# Mutating a minibinder against an LprI-like protein

The target is a lysozyme inhibitor LprI-like N-terminal domain-containing protein from Acetobacter okinawensis, or possibly one domain of it. The site is a helical surface where hydrophobic side chains sit among acidic and polar ones.

Target sequence: MSTGDAAQGVNYAMIACMTHEDTQQDKQLNQAYKATMSRLGPAQKTALRESERAWIKNRSAPCDKKLAGEDGQMAQVDAAGCHLDETINRIIFIENYK

Starting binder, 64 residues: MSQENLVLYFEKLIKGLKEAESKEALEVYPYLFEQAVKENKVESEKAKEAAKEFLEVFNELMSQ

Predicted structure:
């Protein structure tokens, strides 16, 4: 009882913190997209726009797989961490887009 | 993940640590760091240096 309740409380707090940080990183992503687009030529703008549309459509799929096949508590933490990781990696990709 | 991207990723985690506004947020970035080192070999000297810097920044913040 206490082990399960304590572990669930920690996992819910971690999920909430990751979700909050993902929202903050998503704002950074939008800023990075705008800044990068402003420096690109027309062909690069078209390519990045299409890449961003595809990424938005597919961003959740790899992370939602973590909800299957794992214990529910850790699966939810792992999925939330995966979403945040995807956002951070996308920011890096956009910032360094050439 | 390439070693160059891993360096950039660790640099984002360090920035996240330094900009964290709550103690709860300080637990998010070590979690991401641990997952990254589990899933990637930290091979290049620049990646090793960035990983060391992450740990130094984290330890410094936790000692306050």
């Amino acid at each position: 009882m206490s082990t399960g309740d304590a572990a669930q409380g920690v996992n819910y707090a971690m999920i909430a913190c990751m979700t909050h940080e993902d929202t903050q990183q998503d704002k950074q992503l939008n800023q990075a997209y705008k800044a990068t687009m402003s420096r690109l030529g027309p062909a690069q703008k078209t390519a990045l726009r299409e890449s961003e549309r595809a990424w938005i459509k597919n961003r959740s799929a790899p992370c939602d797989k973590k909800l299957a096949g794992e214990d529910g508590q850790m699966a939810q933490v792992d999925a939330a961490g995966c979403h945040l990781d995807e956002t951070i990696n996308r920011i890096i990709f956009i910032e360094n887009y050439k | 993940m390439s070693q160059e991207n891993l360096v950039l990723y660790f640099e984002k985690l360090i920035k996240g640590l330094k900009e964290a506004e709550s103690k709860e947020a300080l637990e998010v970035y070590p979690y991401l760091f641990e997952q990254a080192v589990k899933e990637n070999k930290v091979e290049s000297e620049k990646a090793k240096e960035a990983a060391k810097e992450f740990l130094e920044v984290f330890n410094e913040l936790m000692s306050q």

All structures and binding changes here come from computation, not from lab measurements.

In the starting model, the binder's first helix presents Leu8, Tyr9 and Lys12 to the area around target Ile92. Its second helix makes contact through Val28, Tyr29, Tyr31 and Leu32. Every mutation is in the binder, and each candidate is compared with the parent sequence, meaning the best design so far.

## Candidate 1

Valine goes in place of Leu13 in helix 1, and lysine in place of Val28 in helix 2. Leu13 only grazes target Ile88, while Val28 rests against target Cys17, Met18 and Glu21. The modeling suggests that the pair greatly loosens binding, so the parent sequence stays.

No reliable pose emerges. Burying a charge against cysteine and methionine could be costly, but the two mutations cannot be separated.

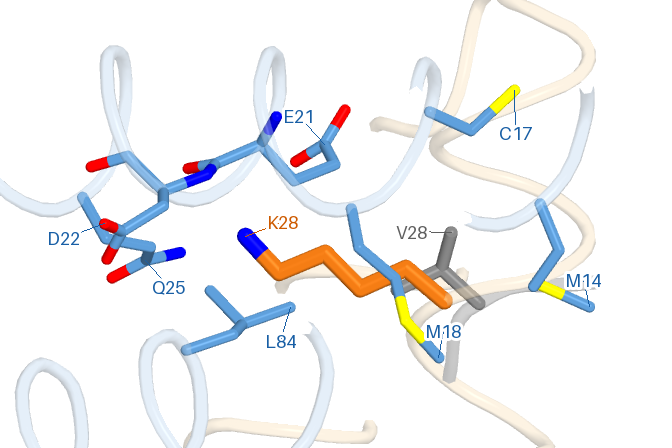
Lysine (orange) in place of Val28 (gray), overlaid on the parent pose, with target residues including Cys17, Met18 and Glu21 in blue. Dashes in these pictures mark polar contacts in a single prediction; only those that persist from model to model count as bonds in the text.

## Candidate 2

Leucine goes in place of Glu27, a helix 2 residue that brushes target Met14. This candidate is predicted to bind tighter, and it becomes the parent sequence.

Leu27 also only brushes Met14, so contacts do not explain the gain. A nonpolar side chain may be a better neighbor for methionine than a carboxylate is.

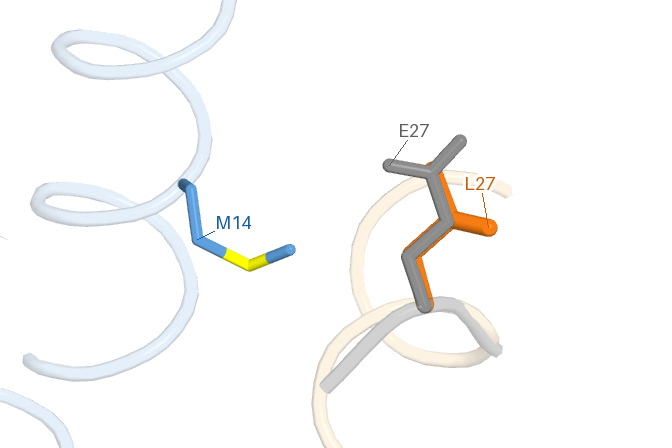
Leucine in place of Glu27, beside target Met14.

## Candidate 3

Phenylalanine goes in place of Leu32, which lies in helix 2 against target Gly81 and Leu84. Predicted affinity falls sharply, and the mutation is dropped.

The ring keeps those contacts and adds target Asp85, but binder Val28 loses target Glu21 and binder Tyr31 loses target Val77. A rigid ring may fit poorly this close to the target helix and shift its neighbors.

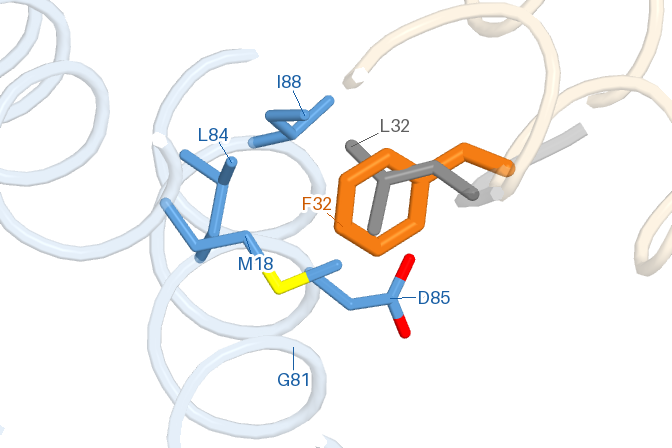
Phenylalanine in place of Leu32, near target Gly81, Leu84 and Asp85.

## Candidate 4

This candidate has phenylalanine in place of Tyr9 and glutamine in place of Tyr31. From helix 1, Tyr9 hydrogen-bonds to target Asp85 and also contacts Ile88, Asn89 and Ile92. From helix 2, Tyr31 hydrogen-bonds to target Asp78 and covers Met18 and Val77. Modeled recognition of the target is far poorer, and neither mutation is kept.

There is no dependable pose to inspect. One mutation removes a bonding hydroxyl and the other an aromatic ring, so either or both could be responsible.

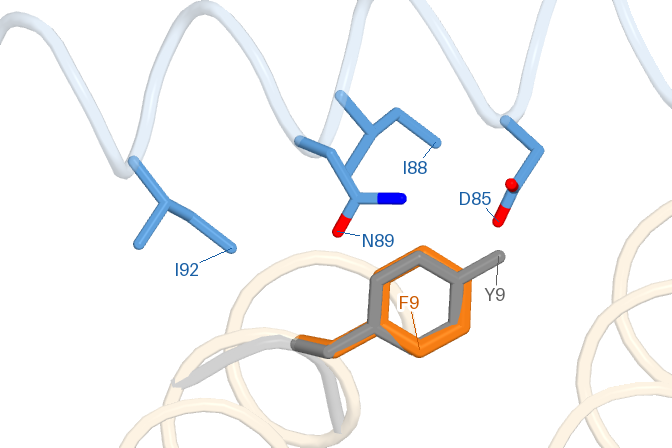
Phenylalanine in place of Tyr9, overlaid on the parent pose near target Asp85, Ile88, Asn89 and Ile92.

## Candidate 5

Histidine goes in place of Asn5 in helix 1, and methionine in place of Glu24 in helix 2. The old residues just reach target Ile92 and Cys17, respectively. Against the parent sequence, the prediction is better, and both are carried forward.

His5 hydrogen-bonds to target Asn89 and lies against it and Ile92. Met24 settles onto target Cys17, while binder Leu27 and Tyr31 gain packing with target Met14. Both mutations plausibly fill out the edges of the interface, though their shares are unknown.

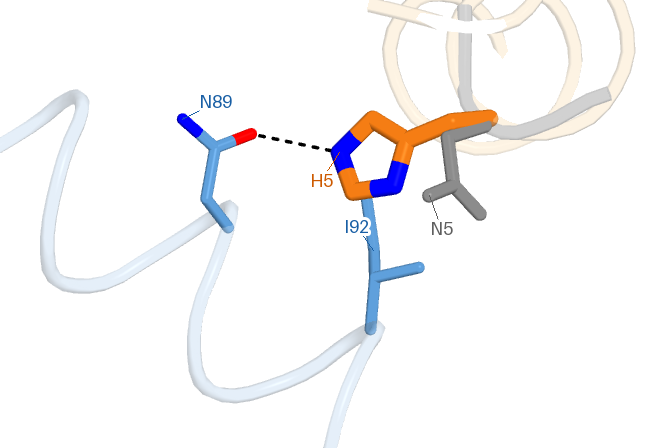
Histidine in place of Asn5, with target Asn89 and Ile92.

## Candidate 6

Helix 1 receives phenylalanine in place of Leu8 and glutamine in place of Leu13. Leu8 leans on target Ile92, and Leu13 skims target Ile88. The modeled complex suggests much looser binding, so the parent sequence stands.

Phe8 contacts target Ile92 and Asn96, Gln13 still skims Ile88, and binder Val28 loses target Glu21. These small shifts hardly explain the drop. The ring may fit awkwardly, or glutamine may disturb the binder's own hydrophobic packing.

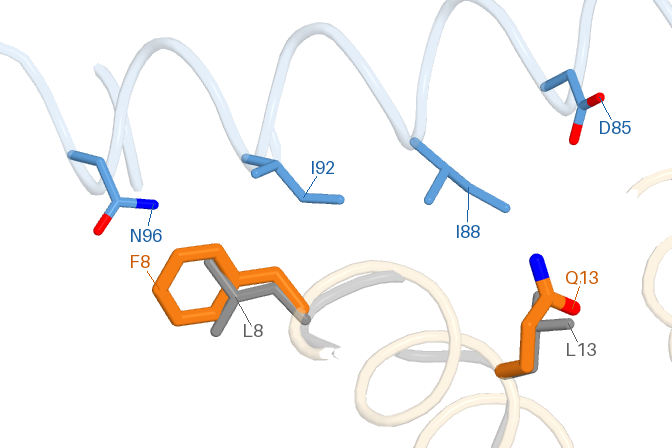
Phenylalanine in place of Leu8 and glutamine in place of Leu13, near target Ile88, Ile92 and Asn96.

## Candidate 7

Lysine goes in place of Pro30 and arginine in place of Lys38, both helix 2 positions without lasting target contact. The candidate is expected to bind tighter, and it takes over as the parent sequence.

Neither new residue holds onto the target. Binder Met24 and Val28 gain packing with target Met14, while His5, Leu27 and Val28 lose packing with target Asn89, Met14 and Glu21, respectively. Proline interrupts helical hydrogen bonding, so removing it may let helix 2 seat better, although Arg38 could contribute too.

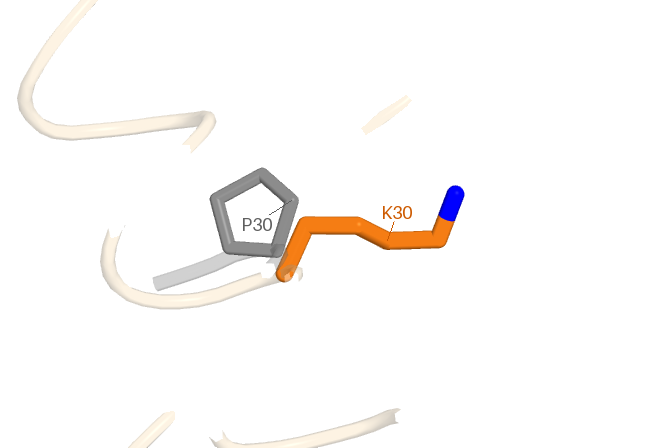
Lysine in place of Pro30, with no target residue near enough to draw.

## Candidate 8

Here glutamate goes in place of Lys15 in helix 1, and arginine in place of Ser22 in the following loop. Lys15 hydrogen-bonds to target Gln28, and Ser22 grazes target Cys17. Computed affinity is greatly diminished, and both mutations are discarded.

The binder cannot be placed with confidence. Reversing the charge near an acidic surface may hurt, as may crowding the loop with arginine.

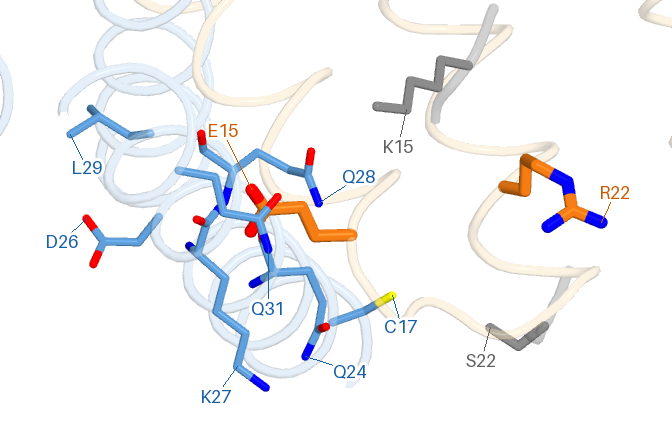
Glutamate in place of Lys15 and arginine in place of Ser22, overlaid on the parent pose with target residues including Cys17 and Gln28.

## Candidate 9

Tyrosine goes in place of His5, which bonds to target Asn89 and contacts Ile92. Lysine goes in place of Glu56, a helix 3 residue with no regular target contact. Predicted recognition is essentially intact, and the parent sequence stays.

Tyr5 reproduces the histidine's contacts, Lys56 remains unengaged, and binder Tyr9 loses its packing with Asn89. Either polar ring appears to serve at position 5.

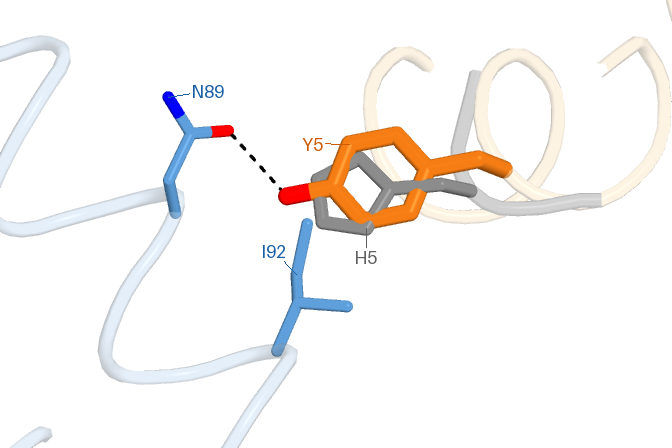
Tyrosine in place of His5, with target Asn89 and Ile92.

## Candidate 10

Tryptophan goes in place of both Leu13 in helix 1 and Ser22 in the loop, which lightly touch target Ile88 and Cys17, respectively. Relative to the parent sequence, the prediction is far worse, and neither is kept.

No trustworthy complex results. There may be too little room for an indole at one or both positions.

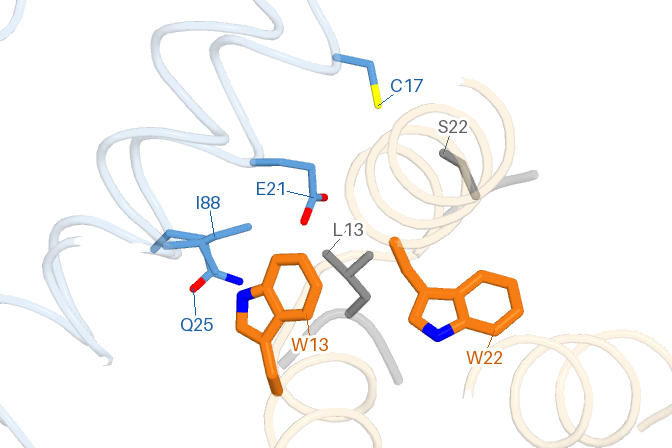
Tryptophan in place of Leu13 and Ser22, overlaid on the parent pose near target Cys17, Glu21, Gln25 and Ile88.

## Candidate 11

Helix 2 receives phenylalanine in place of Leu27, which brushes target Met14, and alanine in place of Leu32, which rests on target Leu84. The modeled complex suggests little change in binding, so the parent sequence is retained.

Phe27 still only brushes Met14, and Ala32 just reaches target Asp85. Binder Val28 regains target Glu21, while binder Tyr9 loses packing with Asp85. Leucine seems dispensable at position 32, unless Phe27 is compensating.

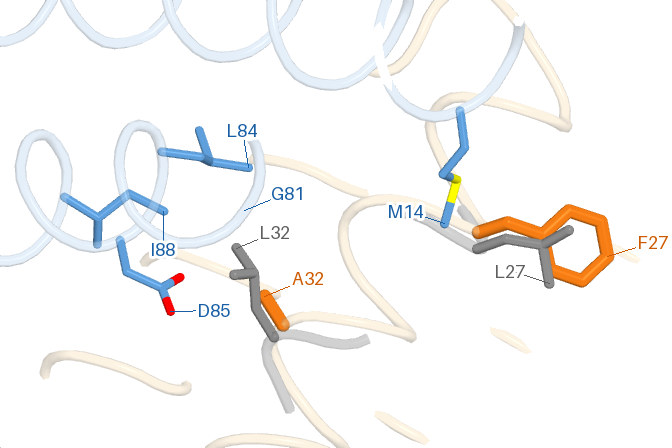
Alanine in place of Leu32 and phenylalanine in place of Leu27, near target Met14, Leu84 and Asp85.

## Candidate 12

Methionine goes in place of Val28 and leucine in place of Tyr31, both in helix 2. Val28 contacts target Met14, Cys17 and Met18. Tyr31 covers target Met14, Met18 and Val77 and bonds to Asp78. This candidate is predicted to bind more weakly and is set aside.

Met28 keeps the valine's contacts and adds target Glu21 and Leu84, but Leu31 holds only Met14. Losing the tyrosine's packing and hydrogen bond is the likelier cause, though it is not tested alone.

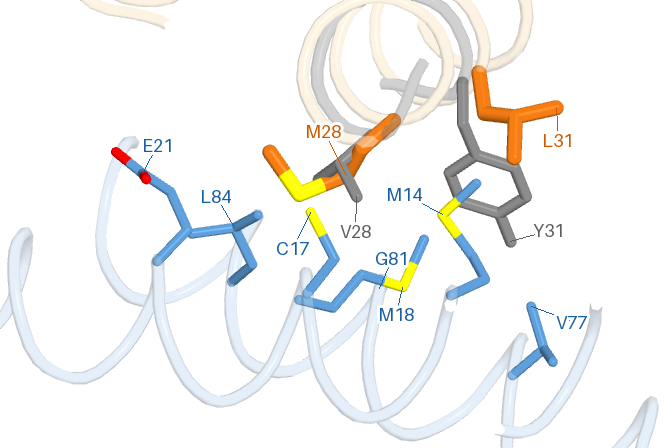
Methionine in place of Val28 and leucine in place of Tyr31, near target Met14, Cys17, Met18 and Val77.

## Candidate 13

Isoleucine goes in place of Leu13, at the fringe of target Ile88. Predicted affinity is about the same, and the parent sequence keeps leucine.

Ile13 makes the same glancing contact, probably because size and hydrophobicity are preserved. Valine, glutamine and tryptophan each came with a second mutation, so their own effects remain unknown.

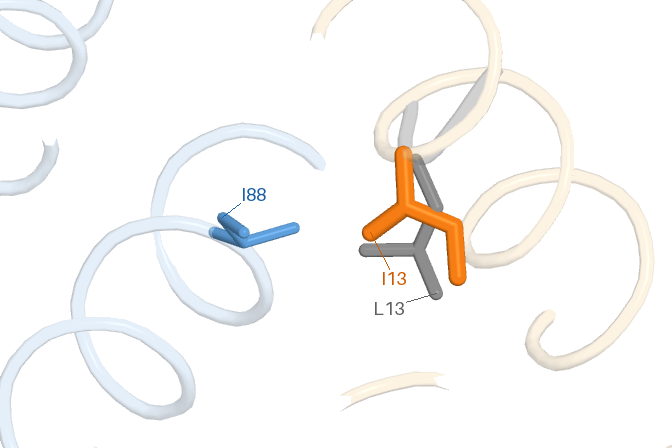
Isoleucine in place of Leu13, beside target Ile88.

## Candidate 14

Arginine goes in place of Leu32, the helix 2 partner of target Leu84. Modeled recognition holds roughly steady, and the mutation is not adopted.

Arg32 forms a salt bridge with target Asp85, lies against Gly81 and hydrogen-bonds to its backbone. Binder His5 gains packing with target Asn89, while binder Tyr9 loses Asn89 and Ile92. The gains and losses may cancel. Since flexible arginine is tolerated, phenylalanine's problem is more likely shape than size alone.

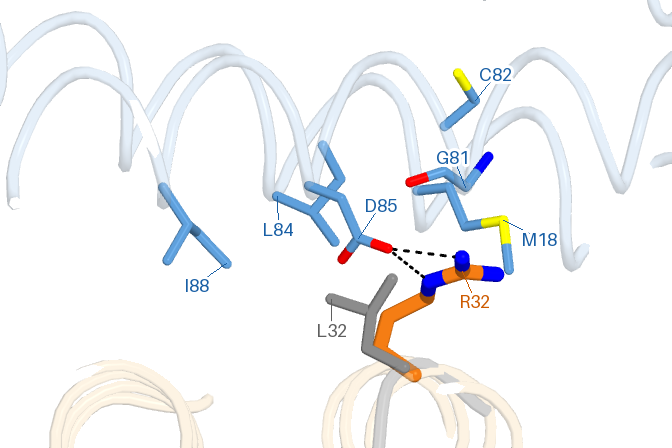
Arginine in place of Leu32, near target Gly81, Leu84 and Asp85.

## Candidate 15

Histidine goes in place of Tyr9, which bonds to target Asp85 and lies across it, Ile88, Asn89 and Ile92. The prediction is about equivalent to that for the parent sequence, which stays.

His9 keeps only the Asp85 hydrogen bond and the Ile92 contact, and binder Val28 loses target Met14. The bond may therefore matter more than broad packing. That would fit candidate 4, where phenylalanine cannot form it, although Tyr31 also changes there.

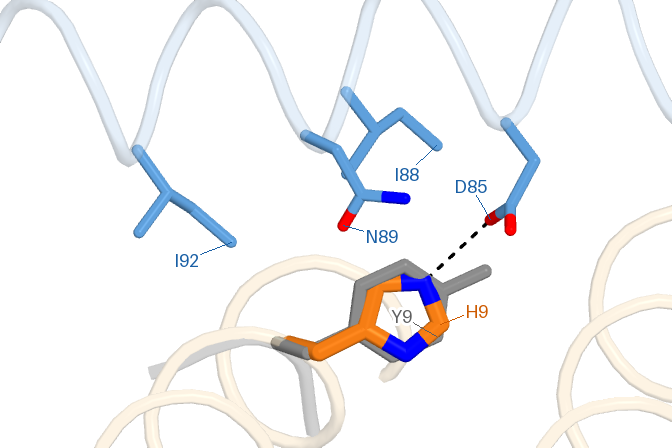
Histidine in place of Tyr9, with target Asp85, Ile88, Asn89 and Ile92.

## Candidate 16

Aspartate goes in place of the binder's Glu21, a loop residue grazing target His20, and isoleucine in place of Leu32, which contacts target Leu84. The modeled complex suggests no real change in binding, and neither mutation is carried forward.

Asp21 has no persistent target contact, and Ile32 rests on target Gly81 instead. Both original contacts appear easy to give up.

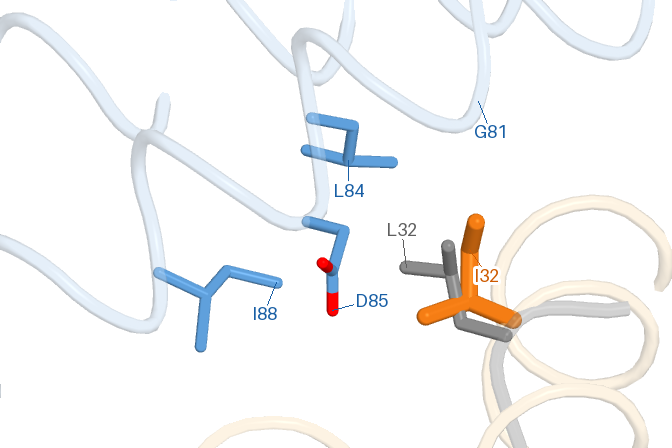
Isoleucine in place of Leu32, near target Gly81, Leu84, Asp85 and Ile88.

## The resulting design and what the target wants

The best design is candidate 7, predicted to bind far better than the start. It has histidine in place of Asn5, methionine in place of Glu24, leucine in place of Glu27, lysine in place of Pro30 and arginine in place of Lys38.

Final sequence: MSQEHLVLYFEKLIKGLKEAESKMALLVYKYLFEQAVRENKVESEKAKEAAKEFLEVFNELMSQ

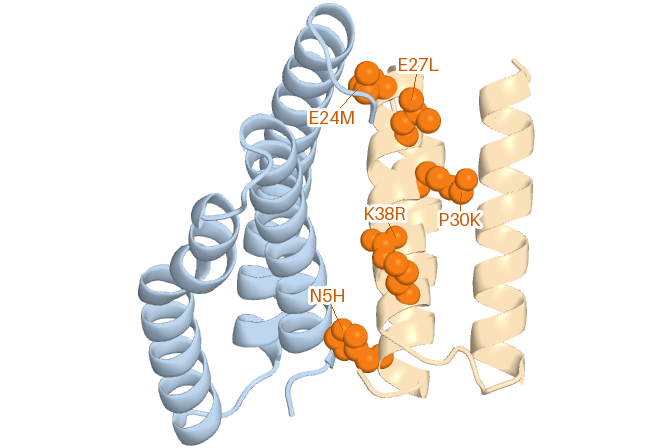
The whole final complex, with the target pale blue, the binder pale orange and side chains that differ from the start as orange spheres.

On binder helix 1, the predictions favor hydrogen-bonding rings, histidine or tyrosine, at positions 5 and 9, facing target Asn89 and Asp85. Leu8 and Lys12 cover target Ile92, with Lys12 also forming a salt bridge to target Glu95 and Lys15 bonding to target Gln28.

On helix 2, they favor nonpolar residues at 24, 27 and 28 around target Met14, Cys17 and Met18, and tyrosine at 31 to combine packing with a bond to target Asp78. Tyr29 bonds to target Glu21 and Gln25 but, like Lys12, is never varied. Position 32 accepts aliphatic residues or arginine.

The predictions argue against phenylalanine at 32, glutamate at 27 and probably proline at 30. With less certainty, because the mutations come in pairs, they also disfavor a charge at 28, an acid at 15, bulky residues at 8 or 22, straying from leucine or isoleucine at 13, and giving up the hydrogen-bonding rings at 9 and 31.